The target was a pyridoxamine 5'-phosphate oxidase N-terminal domain-containing protein.

Target sequence: MAILDQLGAEQYVSVTTYRRNGRAVSTPLWVASDGGALVVWTVEGSGKVKRIRNNPRVKIAPCDVRGRVLGESHPGTAEVLPAAHTERVRRLIVKKYGMAARVLVLSSRLRRGRAGTVAVRITLD

Starting nanobody, numbered sequentially along the chain: QLQLVESGGGLVQAGGSLRLSCTASGSNSDMGWFRQGPGKEREFVAYISWSGSTTYYADSVKGRFTISRDNAKNTLYLQMNSLKSEDTAVYYCAAISDDDSLLLVWGKGTRVTVSS

Predicted starting complex, target first:
Amino acid sequence: MAILDQLGAEQYVSVTTYRRNGRAVSTPLWVASDGGALVVWTVEGSGKVKRIRNNPRVKIAPCDVRGRVLGESHPGTAEVLPAAHTERVRRLIVKKYGMAARVLVLSSRLRRGRAGTVAVRITLD
Amino acid sequence: QLQLVESGGGLVQAGGSLRLSCTASGSNSDMGWFRQGPGKEREFVAYISWSGSTTYYADSVKGRFTISRDNAKNTLYLQMNSLKSEDTAVYYCAAISDDDSLLLVWGKGTRVTVSS
Repeated sequence: MAILDQLGAEQYVSVTTYRRNGRAVSTPLWVASDGGALVVWTVEGSGKVKRIRNNPRVKIAPCDVRGRVLGESHPGTAEVLPAAHTERVRRLIVKKYGMAARVLVLSSRLRRGRAGTVAVRITLD
Repeated sequence: QLQLVESGGGLVQAGGSLRLSCTASGSNSDMGWFRQGPGKEREFVAYISWSGSTTYYADSVKGRFTISRDNAKNTLYLQMNSLKSEDTAVYYCAAISDDDSLLLVWGKGTRVTVSS
């Protein structure tokens, strides 16, 4: 899937999630490819995770670190993965982003513990 | 929007000291210093939590470098003592973007050259 591979190679992607009233909220995220899907590593209990659990419809686009969209938006479906998947996805993020990811893992571990982060899988329509 | 501006780099003799500063705008976050020497990958130097209560150092700088912050001034510091030629690098300030995003934001870097 060519677009999936392109998005998985991006430095950042903007993931749009939706509130119950339909209002869109976009978040720039690190992303990795994972066997025909995209995965992100993020904060358990964050607004985006709550929104995905309520409404799994998302849009995803390449962006810069500040969330400025740099390309086409693609519709998809997001799934918050069970906690057992978090370590593997974290390793994929560390493999892709190197020492920067190692610092984020350290900071997140100290601030919120192992259970404070979660993986999300995104499949494109 | 989080922006990071480093300053304080320069030329210093081995054994000397230098203090780097990084002014942050936009958010309260955990921060750190990274460096990239000639022909090397960017490496971790030091980390400090938002409260200042937790710090970590790379083994290569422990005991010689001190990270600190002044949250009233939105400024991160790196005090570098007992400098060695292997400390020569571009030093980058880094901050975690937003609690929600788990992203690292970088400054442009400040150059430190340690002469023998």

All structures, and every gain, loss or lack of change described here, were computed rather than measured.

## Step 1

Y47F/L104I gave a better predicted binder than the starting design and became the baseline. Framework residue 47 lost its hydroxyl, stayed against target helix residues L106, S107 and L110, and added V103. In CDR3, I104 exchanged target V103 for W30. Both side chains plausibly suited these largely nonpolar surfaces, but their effects were not separated.

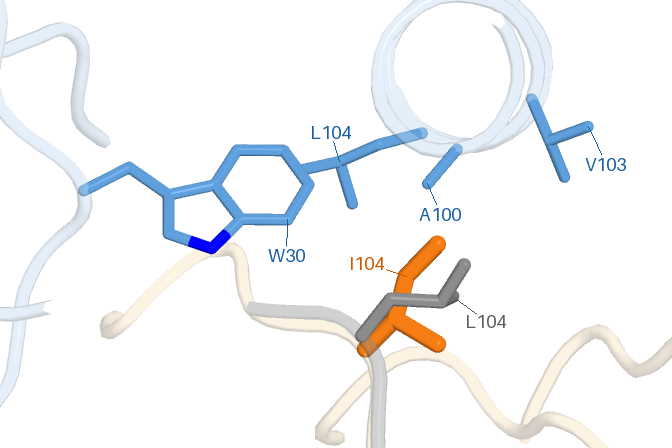
Binder L104I near target W30, A100, V103 and L104, with the old side chain gray, the new one orange and target residues blue. Dashes in these pictures mark polar contacts in a single prediction; the description keeps to bonds found in a majority of the models.

## Step 2

N28D/D98V was predicted to improve binding and was carried forward. In CDR3, D98 had lacked a stable partner, whereas V98 lay against target S107, S108 and R111 and made a backbone hydrogen bond to R112. CDR1 residue 28 lost its backbone hydrogen bond to target R111, while binder D99 gained a salt bridge to that arginine. Fuller coverage of the helix may have accounted for the gain.

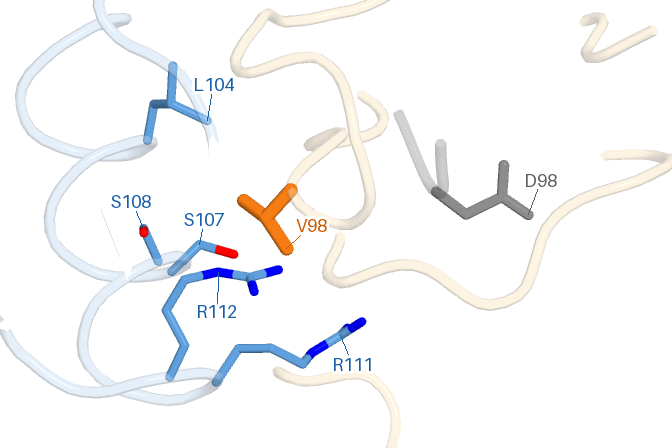
Binder D98V near target S107, S108, R111 and R112, with the old binder superimposed on the new pose.

## Step 3

With S29Y/L103Q, predicted binding was reduced, and the baseline was retained. Binder residue 29 only grazed target R111 in either form. In CDR3, Q103 replaced leucine's packing against target Y12, P28 and W30 with a hydrogen bond to the P28 backbone. Binder S101 lost its own bond to that backbone and D100 its salt bridge to target K48, suggesting a wider disturbance of the loop.

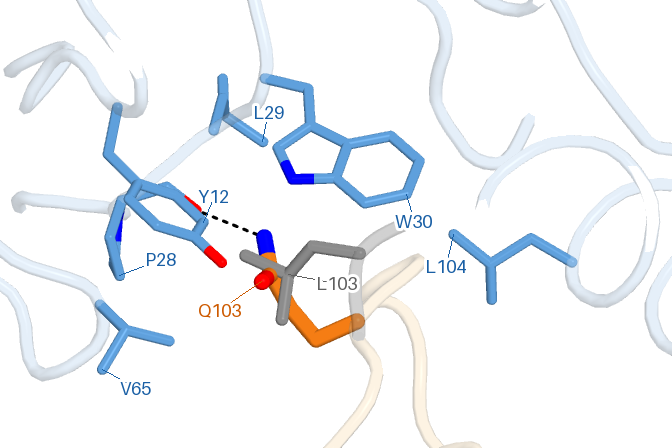
Binder L103Q near target Y12, P28, L29 and W30.

## Step 4

D30L/L102Y produced a far poorer predicted binder and was dropped. Binder D30 had hydrogen-bonded to target S107 and paired with R111, while L102 in CDR3 had nestled among target W41, T42, V43, L104 and T117. The mutant could not be placed reliably, so a lost charge pair and crowding by tyrosine remained only possible explanations.

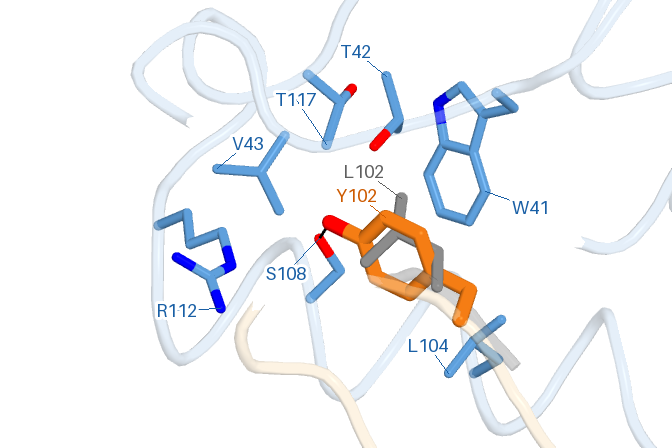
Binder L102Y with target W41, T42, V43 and T117.

## Step 5

S97I/V98Q/V105H left predicted binding essentially unchanged and was not adopted. Binder Q98 formed hydrogen bonds to target S107, R112 and the S108 backbone, H105 reached target R66 as well as V65, and residue 97 stayed peripheral. These additions may have been offset by losses that included the salt bridge from binder D99 to target R111.

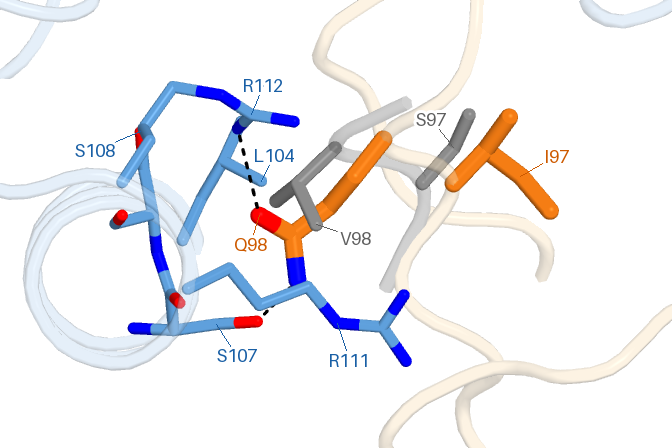
Binder V98Q and S97I near target L104, S107, S108, R111 and R112.

## Step 6

The modelled interaction got weaker with F47L/L103V, so the baseline stood. Binder L47 kept target V103 but no longer reached L106, S107 or L110. Binder V103 retained target Y12 and W30 and traded P28 for L29. The larger change in contacts was at position 47, although that did not establish it as the cause.

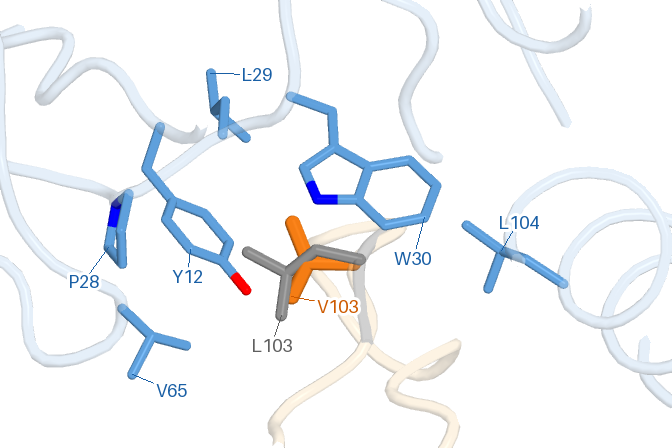
Binder L103V near target Y12, P28, L29 and W30.

## Step 7

L103V/I104V had little effect on predicted binding and was not kept. Binder V103 again shifted from target P28 to L29, and V104 preserved isoleucine's backbone hydrogen bond to target Y12 and its contacts with W30 and A100. Smaller branched side chains thus appeared adequate here, which pointed to F47L as the likelier liability in step 6.

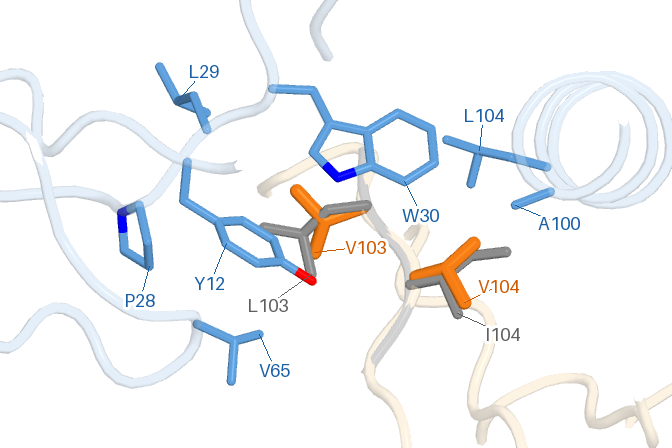
Binder L103V and I104V near target Y12, L29, W30 and A100.

## Step 8

F47K/D99E/L102F was predicted to impair binding severely and was discarded. Of phenylalanine's partners on the target helix, binder K47 retained only S107. E99 formed salt bridges to target R111 and R112, and F102 added target S108, but binder D100 lost its backbone hydrogen bond to target T42. A charge beside the nonpolar helix face, or a bulky ring at 102, may have outweighed the new contacts.

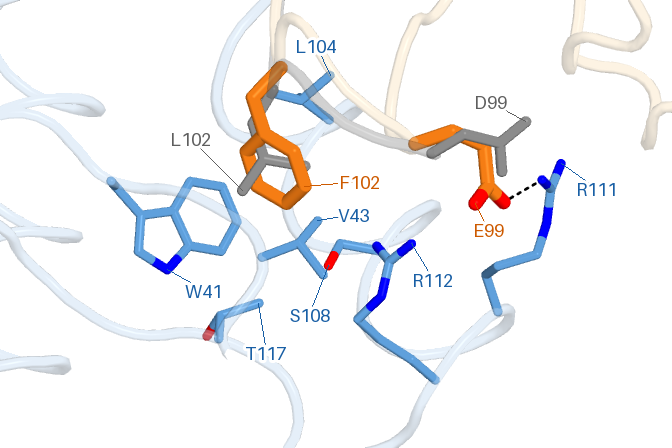
Binder L102F and D99E near target W41, V43, S108, R111 and R112.

## Step 9

L102I/I104L greatly reduced predicted binding, leaving the baseline in place. Binder I102 lost target T117, and the restored leucine at 104 lost target W30 and the backbone bond to Y12. Binder V98 also lost its contacts with target S107 and S108. Because both mutations merely exchanged isomers, side-chain shape seemed to matter here beyond hydrophobicity.

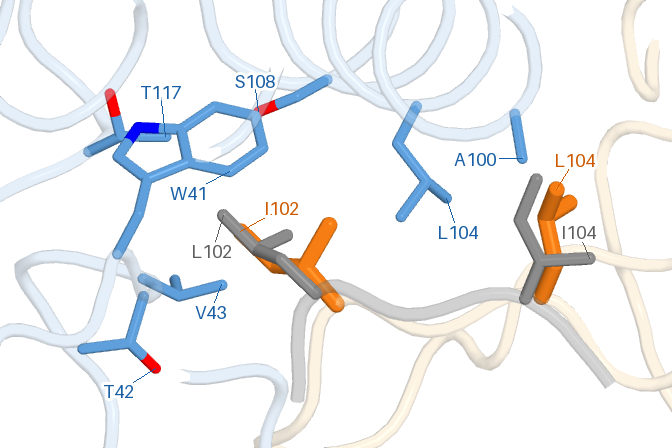
Binder L102I and I104L near target W41, V43, A100, L104 and T117.

## Step 10

D30E/L102K made the modelled interaction much weaker and was rejected. Binder E30 preserved aspartate's bonds to target S107 and R111. K102, however, kept only target W41 and V43 from leucine's site and brought a positive charge close to target R112, while binder D99 lost its salt bridge. Repulsion and poorer packing at 102 were the more plausible causes.

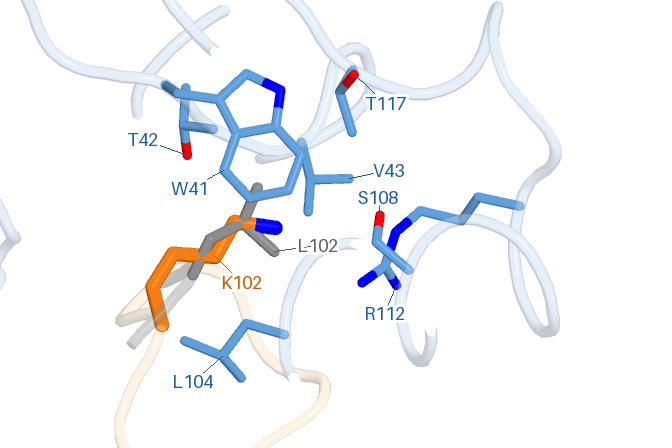
Binder L102K near target W41, V43, R112 and T117.

## Step 11

Predicted binding was about the same with F47M/Y56M/L103I, and the baseline did not change. Binder M56, beside CDR2, maintained tyrosine's contact with target L106, and I103 exchanged target P28 for L29. M47 only brushed the target helix. Since this was tolerated, lost contacts at position 47 did not by themselves explain step 6.

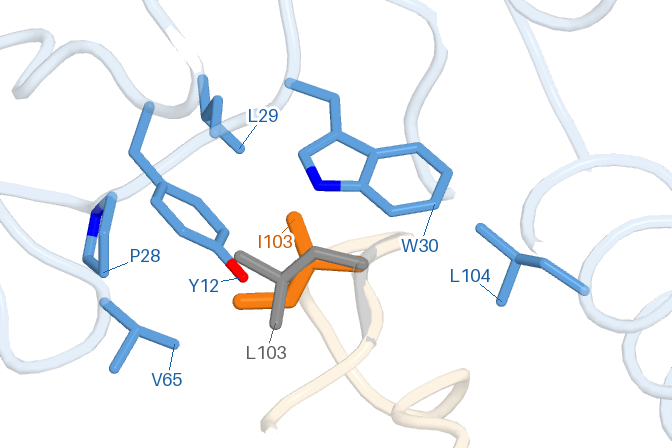
Binder L103I near target Y12, P28, L29 and W30.

## Step 12

S29Y/I96F/S97V improved predicted binding and became the new baseline. Near the start of CDR3, F96 met the same target residues as isoleucine had, V103, L104 and S107, and binder I104 regained contact with target L104. Binder residues 29 and 97 remained marginal to the interface. The larger ring may have covered the helix more fully, but the contacts changed little and no mutation was isolated.

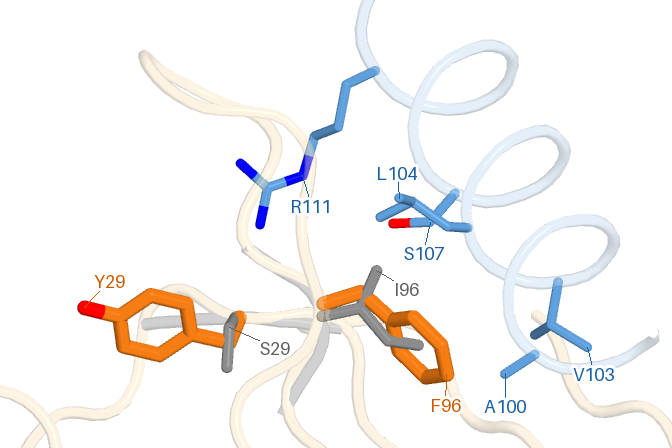
Binder I96F and S29Y near target V103, L104, S107 and R111.

## Step 13

Y29D/L103K was roughly neutral for predicted binding and was not carried forward. Binder D29, like tyrosine, scarcely met target R111. K103 gave up leucine's contacts with target Y12, P28, L29 and W30, while binder D30 and D99 gained contacts with target R111 and R112, respectively. Either the packing at 103 was dispensable or these gains compensated for it.

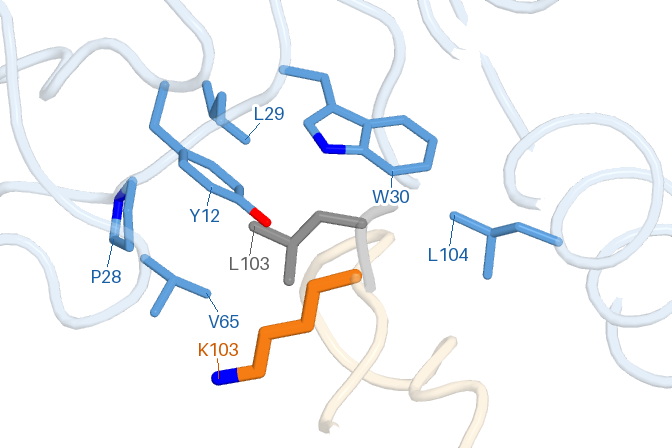
Binder L103K with target Y12, P28, W30 and L104.

## Step 14

D28E/D100E/S101F yielded a poorer predicted binder and was set aside. Binder E28 lost the backbone hydrogen bond that D28 made to target R111 in this baseline. E100 reached target S46 and G47 but lost the K48 salt bridge and the backbone bond to T42. F101 rested on target T27 instead of hydrogen-bonding to the P28 backbone. The shorter polar residues probably matched this geometry better.

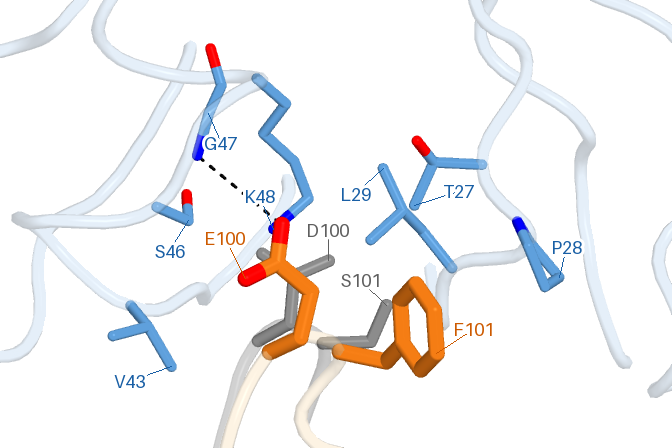
Binder D100E and S101F near target T27, P28, S46, G47 and K48.

## Step 15

L102I/V105P sharply reduced predicted binding, and the baseline was kept. Binder I102 retained leucine's partners and added target L104, so its contacts did not explain the decline. P105 largely withdrew from target V65, and binder F34 and Y56 lost contacts with the target helix. Proline may have distorted the end of CDR3, although L102I had also been part of the large decline in step 9.

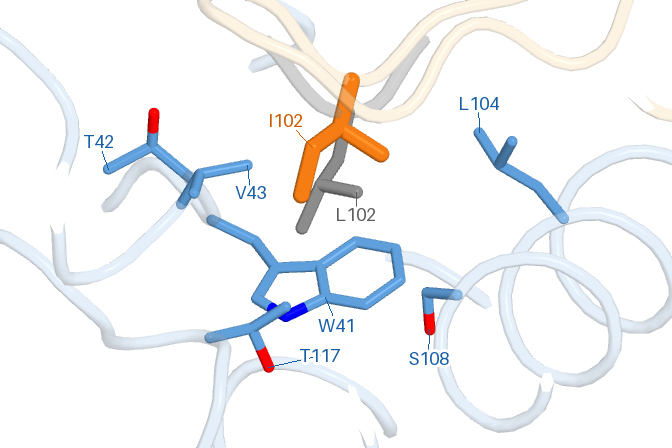
Binder L102I near target W41, T42, V43, L104 and T117.

## Step 16

With D100V/L103W, the modelled interaction was about as strong as before, and neither mutation was retained. Binder V100 kept its backbone bond to target K48 but lost the salt bridge and the bond to T42. W103 covered leucine's patch and extended to target V65. Either the added packing balanced the polar losses, or neither mattered much.

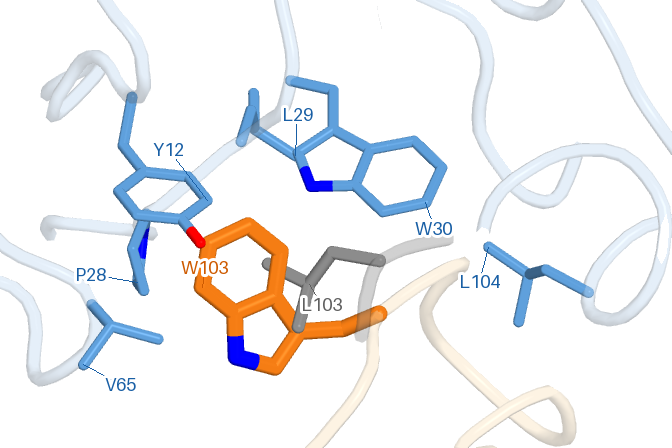
Binder L103W near target Y12, P28, L29, W30 and V65.

## Step 17

D28N/D30P/L103R was predicted to impair binding and was not adopted. Binder N28 had no consistent partner, and P30 still touched target S107 but lost the hydrogen bond to it and the salt bridge to R111. R103 left the patch around target W30. Lysine had done likewise in step 13 without a net cost, making the CDR1 mutations the likelier cause.

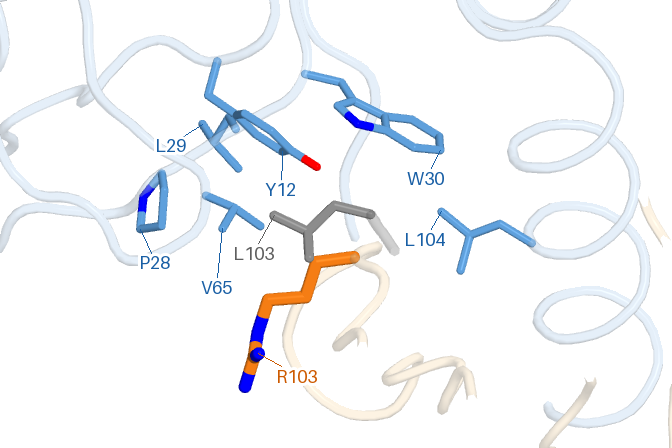
Binder L103R with target Y12, P28, W30 and L104.

## Final design and target preferences

The best design was the baseline from step 12, carrying N28D/S29Y/Y47F/I96F/S97V/D98V/L104I. It was a far better predicted binder than the starting nanobody, and its interface was modelled with confidence.

Final sequence: QLQLVESGGGLVQAGGSLRLSCTASGSDYDMGWFRQGPGKEREFVAFISWSGSTTYYADSVKGRFTISRDNAKNTLYLQMNSLKSEDTAVYYCAAFVVDDSLLIVWGKGTRVTVSS

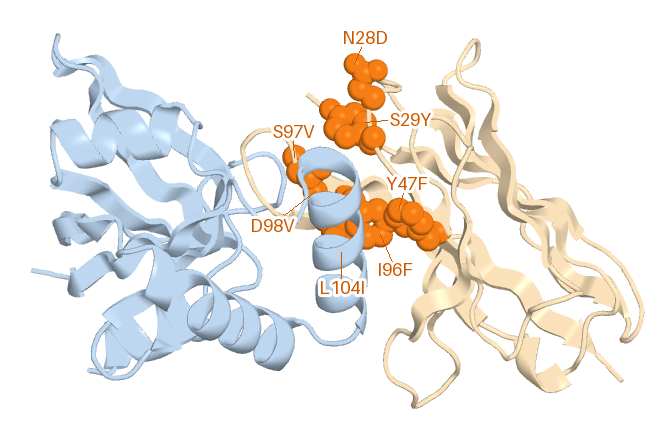
The final complex, with the target pale blue, the binder pale orange and side chains differing from the start as orange spheres.

The predictions favored nonpolar coverage of the target helix from M99 to R112, provided by binder F47, F96, V98 and I104 alongside the unchanged F34 and F44. They also favored acidic residues at binder positions 30 and 99, facing target R111, and leucine at 102 against target W41, T42, V43 and T117. Every design that replaced L102, whether with tyrosine, phenylalanine, lysine or isoleucine, was a far poorer predicted binder, although each carried other mutations. Binder D100 and S101 supplied polar links to target T42, K48 and P28, though a design with V100 was tolerated. Position 103 was more permissive, with valine, isoleucine, tryptophan and lysine all appearing in neutral designs.

On the evidence of these combined mutations, the predictions argued against replacing binder L102, removing the acid at 30, placing lysine or leucine at 47, enlarging 100 and 101 together, or introducing proline at 105.